Substitutions in a minibinder against a hemerythrin-like protein

The starting design was a 63-residue, three-helix minibinder that lay with its second helix across the helical surface of its target, a hemerythrin-like domain-containing protein from Actinomycetes. Nothing was tested at the bench; all structures and effects on binding were computed.

Target: MGMEAPNHGTTMETPTEPGGRLAAFGNQLIEVHLWLREELARLREDVDAFLDGHDGRPRELRAHCLAFCSALTRHHTGEDAGAFPVLAERYPELRPVIEELVHDHQTVTGILRSLEDLLDGLEAGPGPAEARRVRAELDGLTALLESHFVYEEKKIVDALNALSTPTRDDSGADLPLPAWFESVVVGPDRAG

Starting design: MEEFLLPEFKELQSEREEAEEVLKTGDLSDEERRRIEKYKRFVELEMDQPQVILAIAAEEEER

The two are predicted to dock like this:
């Protein structure tokens, strides 16, 4: 009876789902980025309502901000420590792209720290200068994340999807490089 | 690598369990339920990244 613990033992089962691409991690990255975009939009709505005087609950706003910042940081930390090193090892030509992505993560971290500091000092009825600083940080974060997500998806989604695909046939011969490989690593314009 | 990813995976497991409990027992509006379901999906997607890394590491060791 192969029903006991074969799913999580020492042997990995191949997915049996239709299409055979259930573990397509590049497509999962796109879904994570969609959720983060949606959550940032919701945070911005709550911040605007608070700053416009329609919602005077600063503790709940700070909690919302901390939840978003934690989720985004967790996502970037998982990439920096896990997925990105694996990609760089398997596709060394992507290392310049990955370095740019890690640099973006460092910039995001600085913006999140500044935003958290601003919201920690926020009381009901903030003055116009404080409201402008909060909005400026959110505007900068939004622009950076959109540029970052678009670039990341363009450059590494196909590579992430290929991680479950063999690079050699049963005889040990190299399989052809995927068609997408040149579009992400080569070109006169230095796509990375 | 494995030591870093295991504590994060356990935190994600705990967050998924908390979301499941709220969905099961909470008095939630339709909007609140949708939000929690989407968060649970995000957590599940983040849990998959560590599993990918572990599977790839096992493949590289065999090779």
């Amino acid at each position: 009876m192969g029903m006991e613990a074969p799913n999580h033992g020492t042997t990995m089962e191949t997915p049996t789902e239709p299409g055979g691409r259930l573990a397509a991690f590049g497509n999962q990255l796109i879904e994570v980025h969609l959720w983060l975009r949606e959550e940032l939009a919701r945070l911005r709505e709550d911040v605007d309502a608070f700053l416009d005087g329609h919602d005077g609950r600063p503790r709940e706003l700070r909690a919302h901000c901390l939840a978003f910042c934690s989720a985004l940081t967790r996502h970037h930390t998982g990439e920096d420590a896990g997925a990105f090193p694996v990609l760089a090892e398997r596709y060394p030509e992507l290392r310049p792209v990955i370095e740019e992505l890690v640099h973006d993560h460092q910039t995001v971290t600085g913006i999140l720290r500044s935003l958290e500091d601003l919201l920690d000092g926020l009381e009901a009825g903030p003055g116009p200068a404080e409201a402008r600083r909060v909005r400026a940080e959110l505007d900068g974060l939004t622009a950076l994340l959109e540029s970052h997500f678009v670039y990341e998806e363009k450059k590494i989604v196909d590579a992430l999807n290929a991680l479950s695909t063999p690079t050699r046939d049963d005889s040990g011969a190299d399989l052809p490089l995927p068609a997408w490989f040149e579009s992400v690593v080569v070109g006169p314009d230095r796509a990375g | 690598m494995e030591e870093f990813l295991l504590p994060e995976f356990k935190e994600l497991q705990s967050e998924r369990e908390e979301a499941e409990e709220v969905l099961k027992t909470g008095d939630l509006s339709d909007e609140e339920r949708r939000r929690i379901e989407k968060y649970k999906r995000f957590v599940e997607l983040e849990m998959d990244q560590p599993q990918v890394i572990l599977a790839i590491a096992a493949e590289e060791e065999e090779r």

The binder's Y39, F42 and L45 covered a patch around target V32, W35 and A71, flanked by polar contacts from binder K38, R41 and E46. The first helix reached target R74 and A81, and the third reached target F25 and V86. Each candidate was made from the parent sequence, the best design up to that point, and compared with it.

1. The first candidate combined E46->T and R63->W. Binder E46 had hydrogen-bonded to and rested against target H75, while the terminal R63 had no lasting contact. The predicted effect on binding was strongly unfavorable. No reliable pose emerged. Threonine may have been too short to reach the histidine, though neither substitution was tested alone.

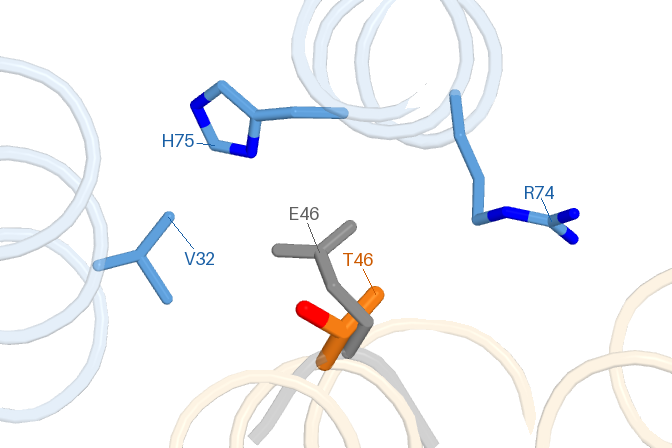
E46->T overlaid on the parent's pose near target V32, R74 and H75, with the old side chain gray, the new one orange and target residues blue. In every panel, a dashed line is a polar contact in that particular model; the description keeps to bonds found in a majority of the models.

2. F42->R replaced a ring that lay against target V32, W35 and A71. With arginine present, the binder's hold was predicted to loosen greatly. The model could not place the binder with confidence, probably because a charge had entered a largely nonpolar patch.

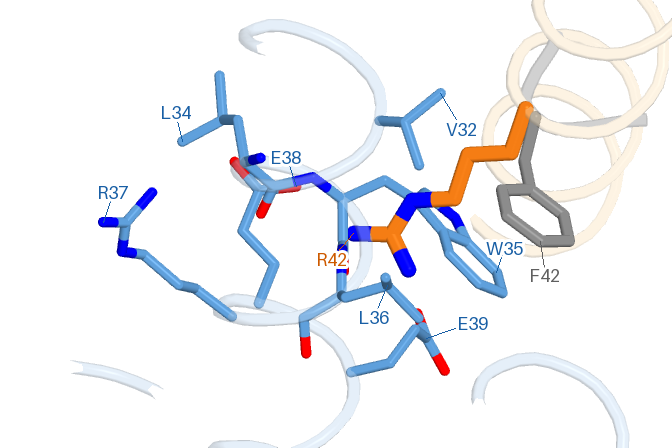
F42->R overlaid on the parent's pose near target V32, W35 and E38.

3. L45->F, E46->R and E59->Q came together. Binder L45 had touched target Q28, E31 and V32, E46 had bonded to target H75, and E59 had no steady partner. There was reason to expect much weaker binding. The pose became uncertain, plausibly through crowding at position 45 or charge reversal at 46.

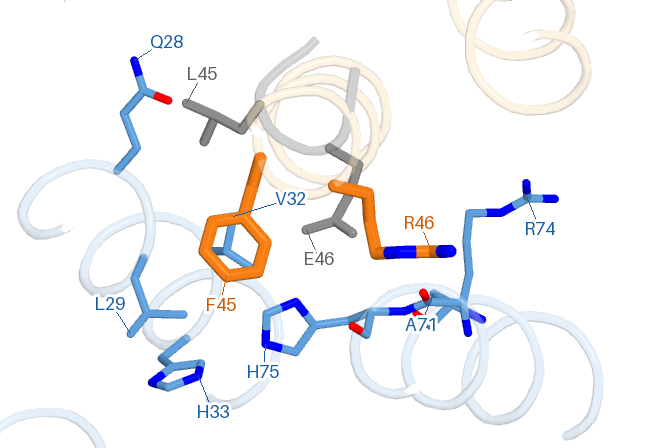
L45->F and E46->R overlaid on the parent's pose near target Q28, V32 and H75.

4. E46->Q swapped the acid bonded to target H75 for an amide. Once this substitution was made, the binder was predicted to bind far more loosely, and no dependable pose remained. Glutamine has nearly the size and shape of glutamate, so the carboxylate itself seemed to matter.

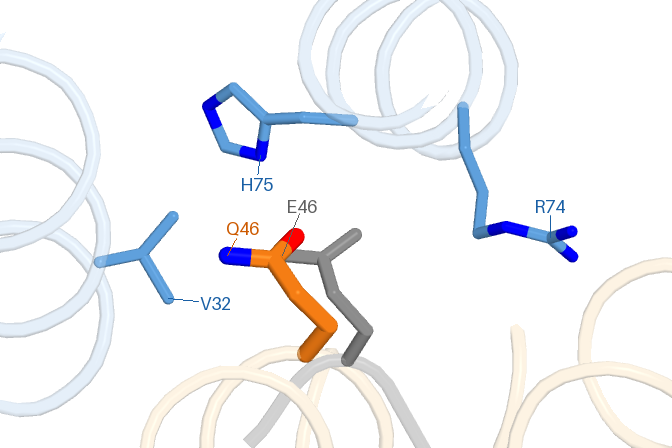
E46->Q overlaid on the parent's pose near target V32, R74 and H75.

5. F4->Y was paired with Y39->V. Binder F4 had rested on target A81, and Y39 on target W35. The pair was computed to be highly unfavorable for binding. No trustworthy pose was found. Valine removes a broad ring and suits helices less well, but this candidate could not separate the two substitutions.

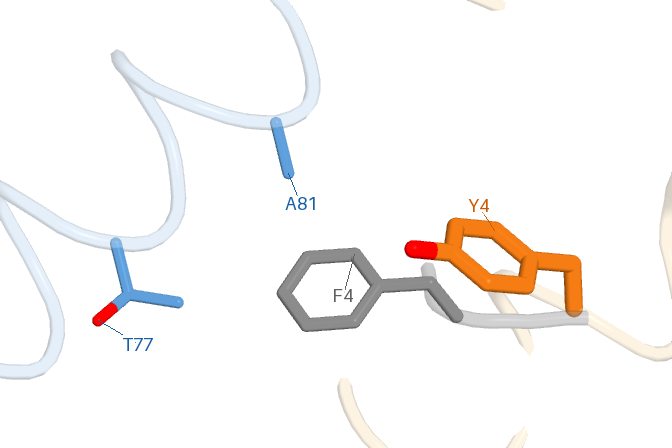
F4->Y overlaid on the parent's pose near target T77 and A81.

6. This candidate carried Y39->H, R41->Y and R63->E. Binder Y39 had touched target W35, R41 had formed a salt bridge with target E31, and R63 had been free. With all three present, the modelled hold loosened sharply. The binder had no clear placement, perhaps from losing the salt bridge, the larger ring at 39, or both.

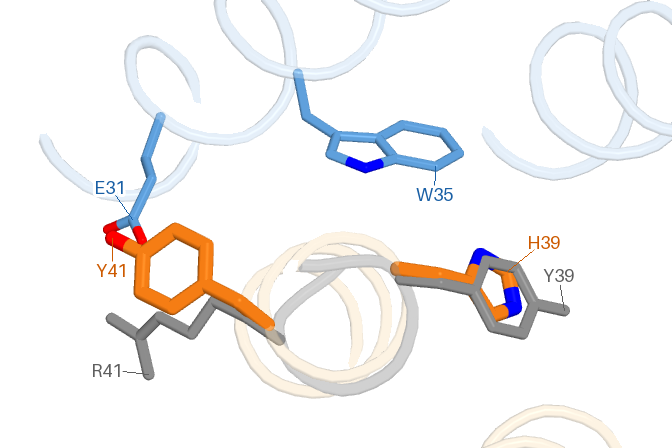
R41->Y and Y39->H overlaid on the parent's pose near target E31 and W35.

7. F42->P again replaced the ring covering target V32, W35 and A71. Binding was expected to become much weaker. No convincing pose formed. Proline offers less nonpolar surface and lacks a backbone NH, so it probably disturbed the second helix as well.

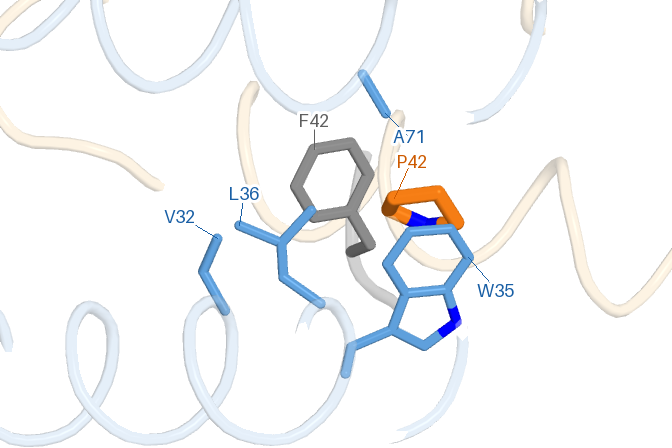
F42->P near target V32, W35 and A71.

8. K38->S accompanied E60->M. Binder K38 had formed a salt bridge with target E38, and binder E60 had no lasting contact. Once both were adopted, the binder was predicted to bind more tightly, and this became the parent sequence. In a shifted pose, S38 hydrogen-bonded to target W35 and E39, and M60 lay on target W180. Binder R35 traded its closeness to the like-charged target R42 for a salt bridge with target D46, while two packing contacts were lost. A small hydroxyl may have allowed a closer fit, and methionine suits a tryptophan face, but their shares were unknown.

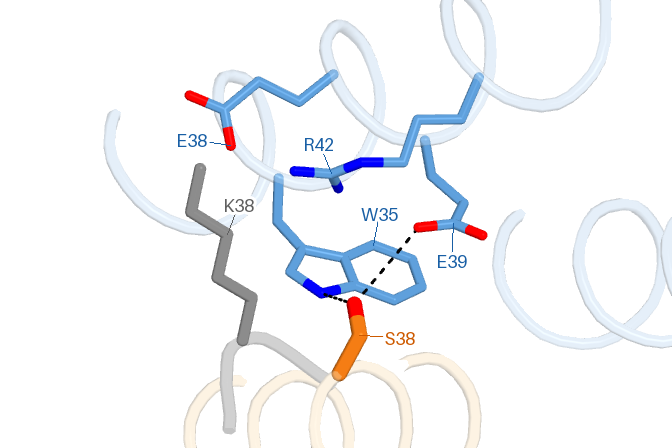
K38->S near target W35, E38, E39 and R42.

9. R41->Q and F42->K were made together. Binder R41 now lay on target W35, and F42 on target V32, W35, A71 and H75. The predicted effect was severely unfavorable. The pose could not be settled. As with arginine, a charge at 42 was the likely problem, though R41->Q may have contributed.

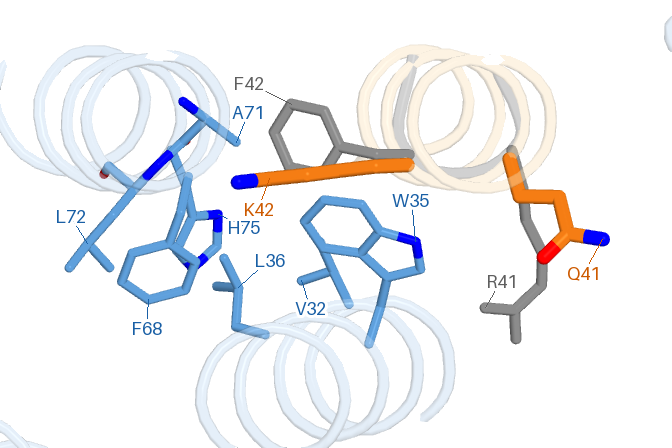
F42->K and R41->Q overlaid on the parent's pose near target V32, W35 and A71.

10. Q49->F replaced a loop residue that had hydrogen-bonded to the backbone of target Q28. With it present, the predicted hold stayed about the same, and the parent sequence was kept. The pose shifted, and F49 nestled against target F25, L29, V32 and H75. The added packing may have just offset the lost hydrogen bond.

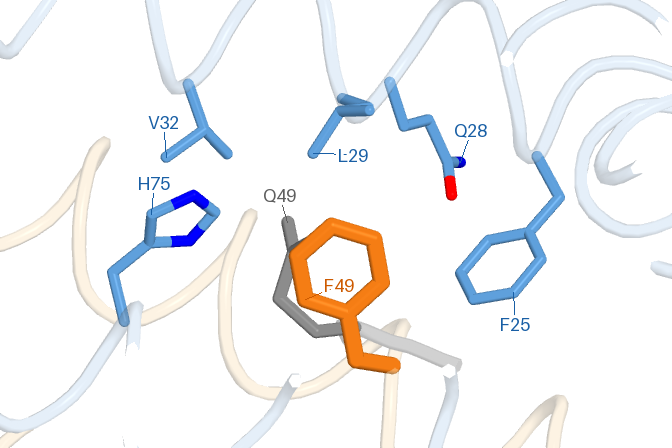
Q49->F near target F25, Q28, L29, V32 and H75.

11. R35->H, M47->E and E61->Y came next. Binder R35 had paired with target D46 and touched target H64, while the other two had no steady partners. There was reason to expect far weaker binding. The pose moved, H35 kept only the H64 contact, and E47 and Y61 stayed uninvolved. The salt bridge was gone, but the contacts did not clearly explain so large a drop.

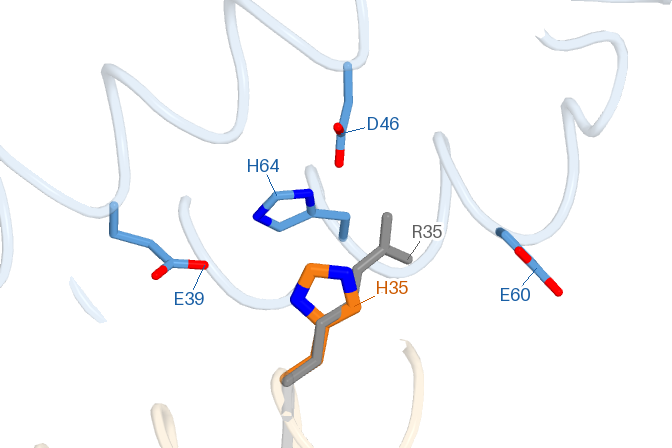
R35->H near target E39, D46, E60 and H64.

12. L12->G, L45->I and A57->P were combined. Binder L12 had touched target R74, L45 target E31 and V32, and A57 target F181. Once these were introduced, modelled binding was far looser, with no reliable pose. Glycine and proline both destabilize helices, so the fold may have suffered, and little could be concluded about isoleucine.

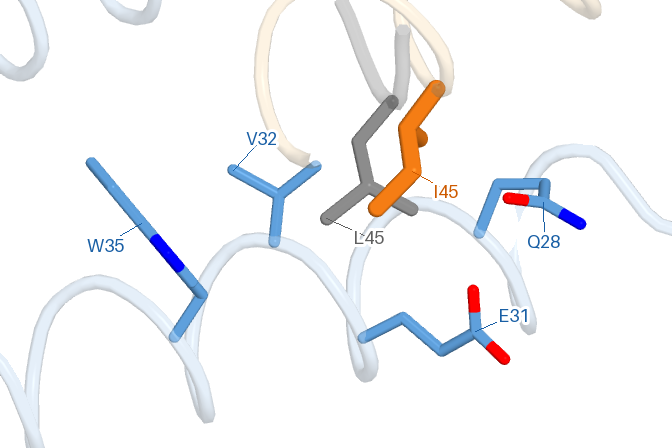
L45->I near target Q28, E31, V32 and W35.

13. F4->Y returned on its own, at a position with no steady contact in the current parent sequence. Its predicted effect was favorable, and it was carried forward. The pose shifted, Y4 settled on target T77, and binder L12 left target R74. A ring with a polar tip may suit this partly polar edge. The result pointed to Y39->V as the trouble in candidate 5, although the parent had since changed.

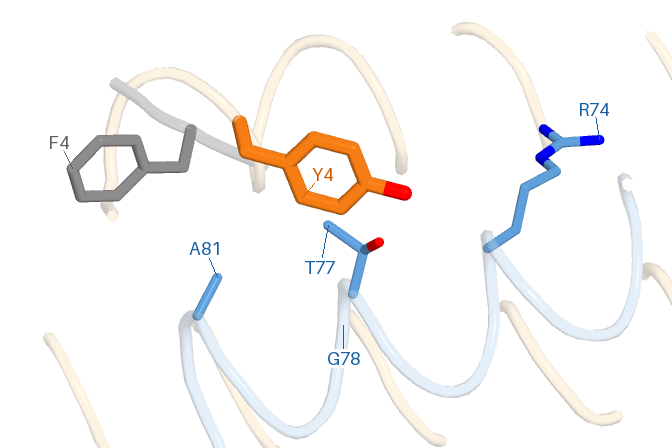
F4->Y near target R74, T77, G78 and A81.

14. R35->N, V52->I and I53->F were made together. Binder R35 by now only grazed target D46, and V52 and I53 had no lasting contacts. With all three present, the hold was predicted to tighten, and the candidate became the parent sequence. In a shifted pose, N35 hydrogen-bonded to target R42 and touched target H64, F53 lay on target F25 and V184, and I52 remained free. Binder R34 gained a salt bridge with target D46, although binder E31 and E32 approached target acids. A neutral amide beside arginine and a larger ring on nonpolar surface were both plausible, unseparated causes.

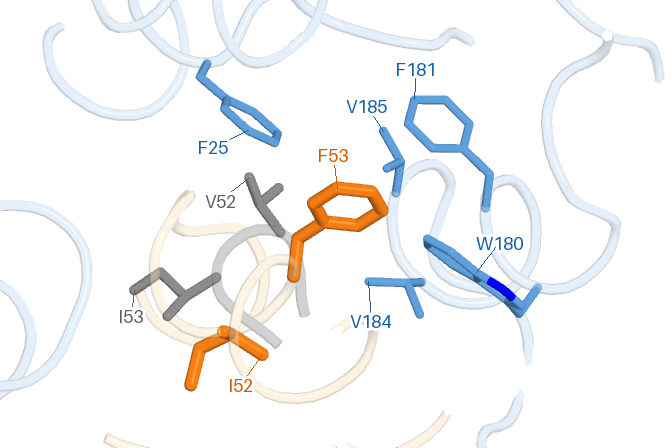
I53->F and V52->I near target F25, W180 and V184, with the old binder laid onto the new pose.

15. This candidate carried E15->D, N35->D and E46->Y. Binder E15 had formed a salt bridge with target R74, N35 had contacted target R42 and H64, and E46 had bonded to target H75. Much weaker binding was expected, and the model gave no dependable pose. Given candidate 4, losing the carboxylate at 46 could have been enough.

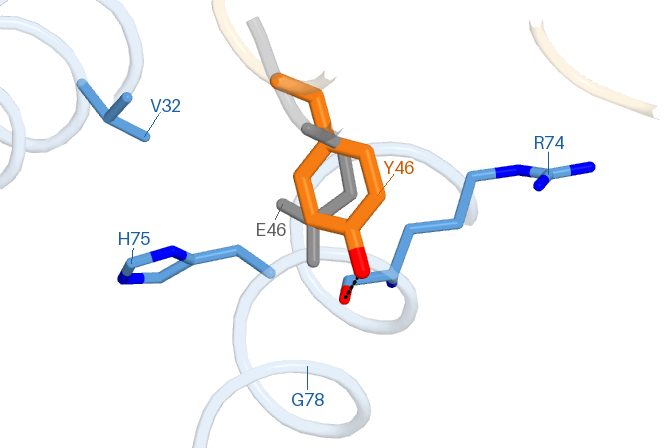
E46->Y near target V32, R74, H75 and G78.

16. E18->D was paired with Q49->F. Binder E18 had no steady partner, while Q49 had bonded to the backbone of target Q28 and touched target V32. Once both were in place, the binder was predicted to bind more loosely. F49 lay on target Q28, L29 and V32, and D18 stayed free. The shifted pose added first-helix contacts but separated binder R34 from target D46, and binder Y39 from target A67 and R74. Those losses may have outweighed the gains.

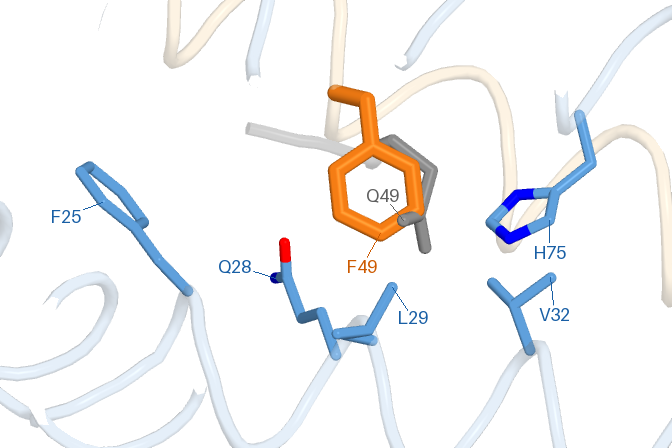
Q49->F near target F25, Q28, L29, V32 and H75.

17. E31->Y was paired with Q49->F. Binder E31 had sat near the like-charged target D46, and Q49 had contacted target Q28 and V32. The computed effect was unfavorable. Y31 hydrogen-bonded to target D46 and H64, and F49 touched target Q28, L29, H75 and L160. Despite other gains, the pose shifted and binder Y39 again lost target A67 and R74, while binder R41 left target W35. The repetition suggested that F49 displaced the second helix in this parent, though it was not tested alone there.

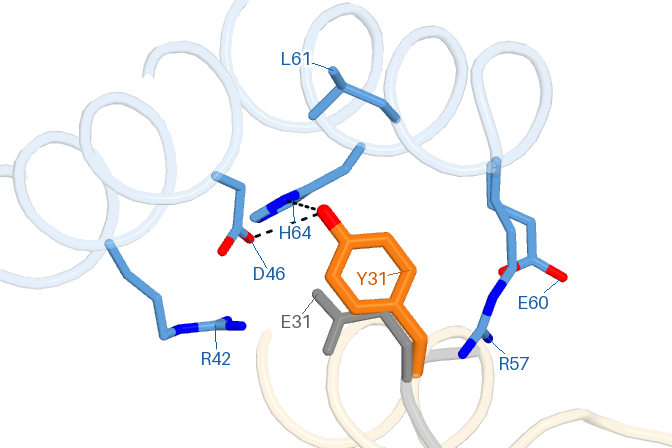
E31->Y near target R42, D46, E60 and H64.

18. E15->M came with E21->Y. Binder E15 had formed a salt bridge with target R74, and E21 had no lasting contact. With both present, the modelled hold loosened. M15 only packed against R74, and Y21 found no partner. Binder E11 took up a salt bridge with R74, but binder R34 lost target R42 and D46. Methionine cannot pair with arginine's charge, which may explain part of the decline.

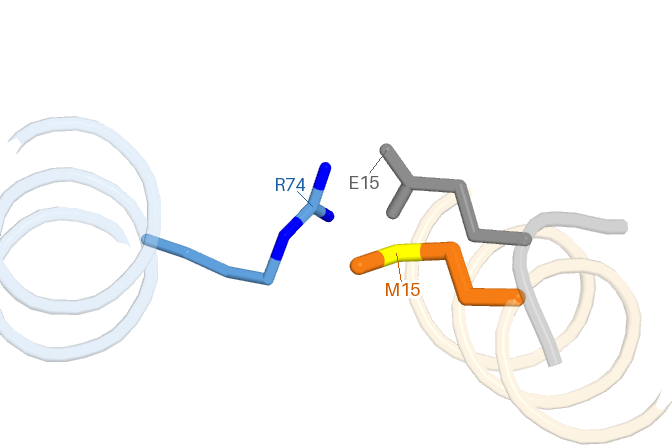
E15->M beside target R74.

The best design overall was candidate 14, carrying F4->Y, R35->N, K38->S, V52->I, I53->F and E60->M. It had a confidently modelled interface and was predicted to bind far better than the starting design.

Final design: MEEYLLPEFKELQSEREEAEEVLKTGDLSDEERRNIESYKRFVELEMDQPQIFLAIAAEMEER

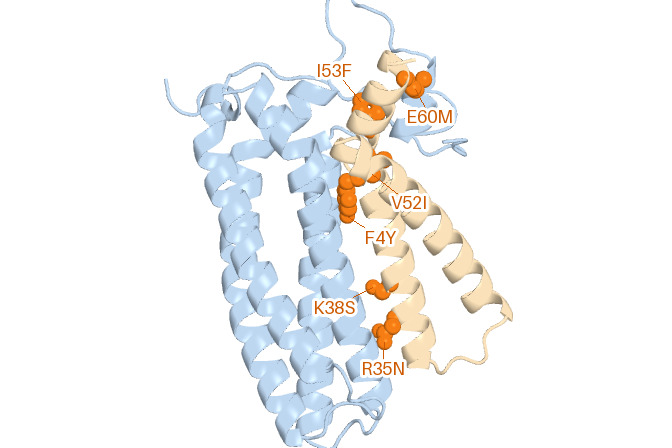
The final complex, with the target pale blue, the binder pale orange and side chains that differ from the start shown as orange spheres.

For this target, the predictions favored an intact second helix with phenylalanine at binder position 42 over target V32, W35 and A71, and glutamate at 46 against target H75. Single substitutions gave these two the firmest support. Binder Y39, R41 and L45 completed the core, although they were changed only in combinations. Around it, the predictions favored neutral polar residues at binder 35 and 38 (asparagine facing target R42, serine facing W35 and E39), an acid at 15 for target R74, and tyrosine at 4 on target T77. Nonpolar side chains at binder 53 and 60 suited target F25, V184 and W180. Of these outer choices, only Y4 was isolated. The predictions argued against positive charge at 42, any tested replacement of E46, and proline or glycine within helices. Phenylalanine at 49 added packing but never improved predicted binding.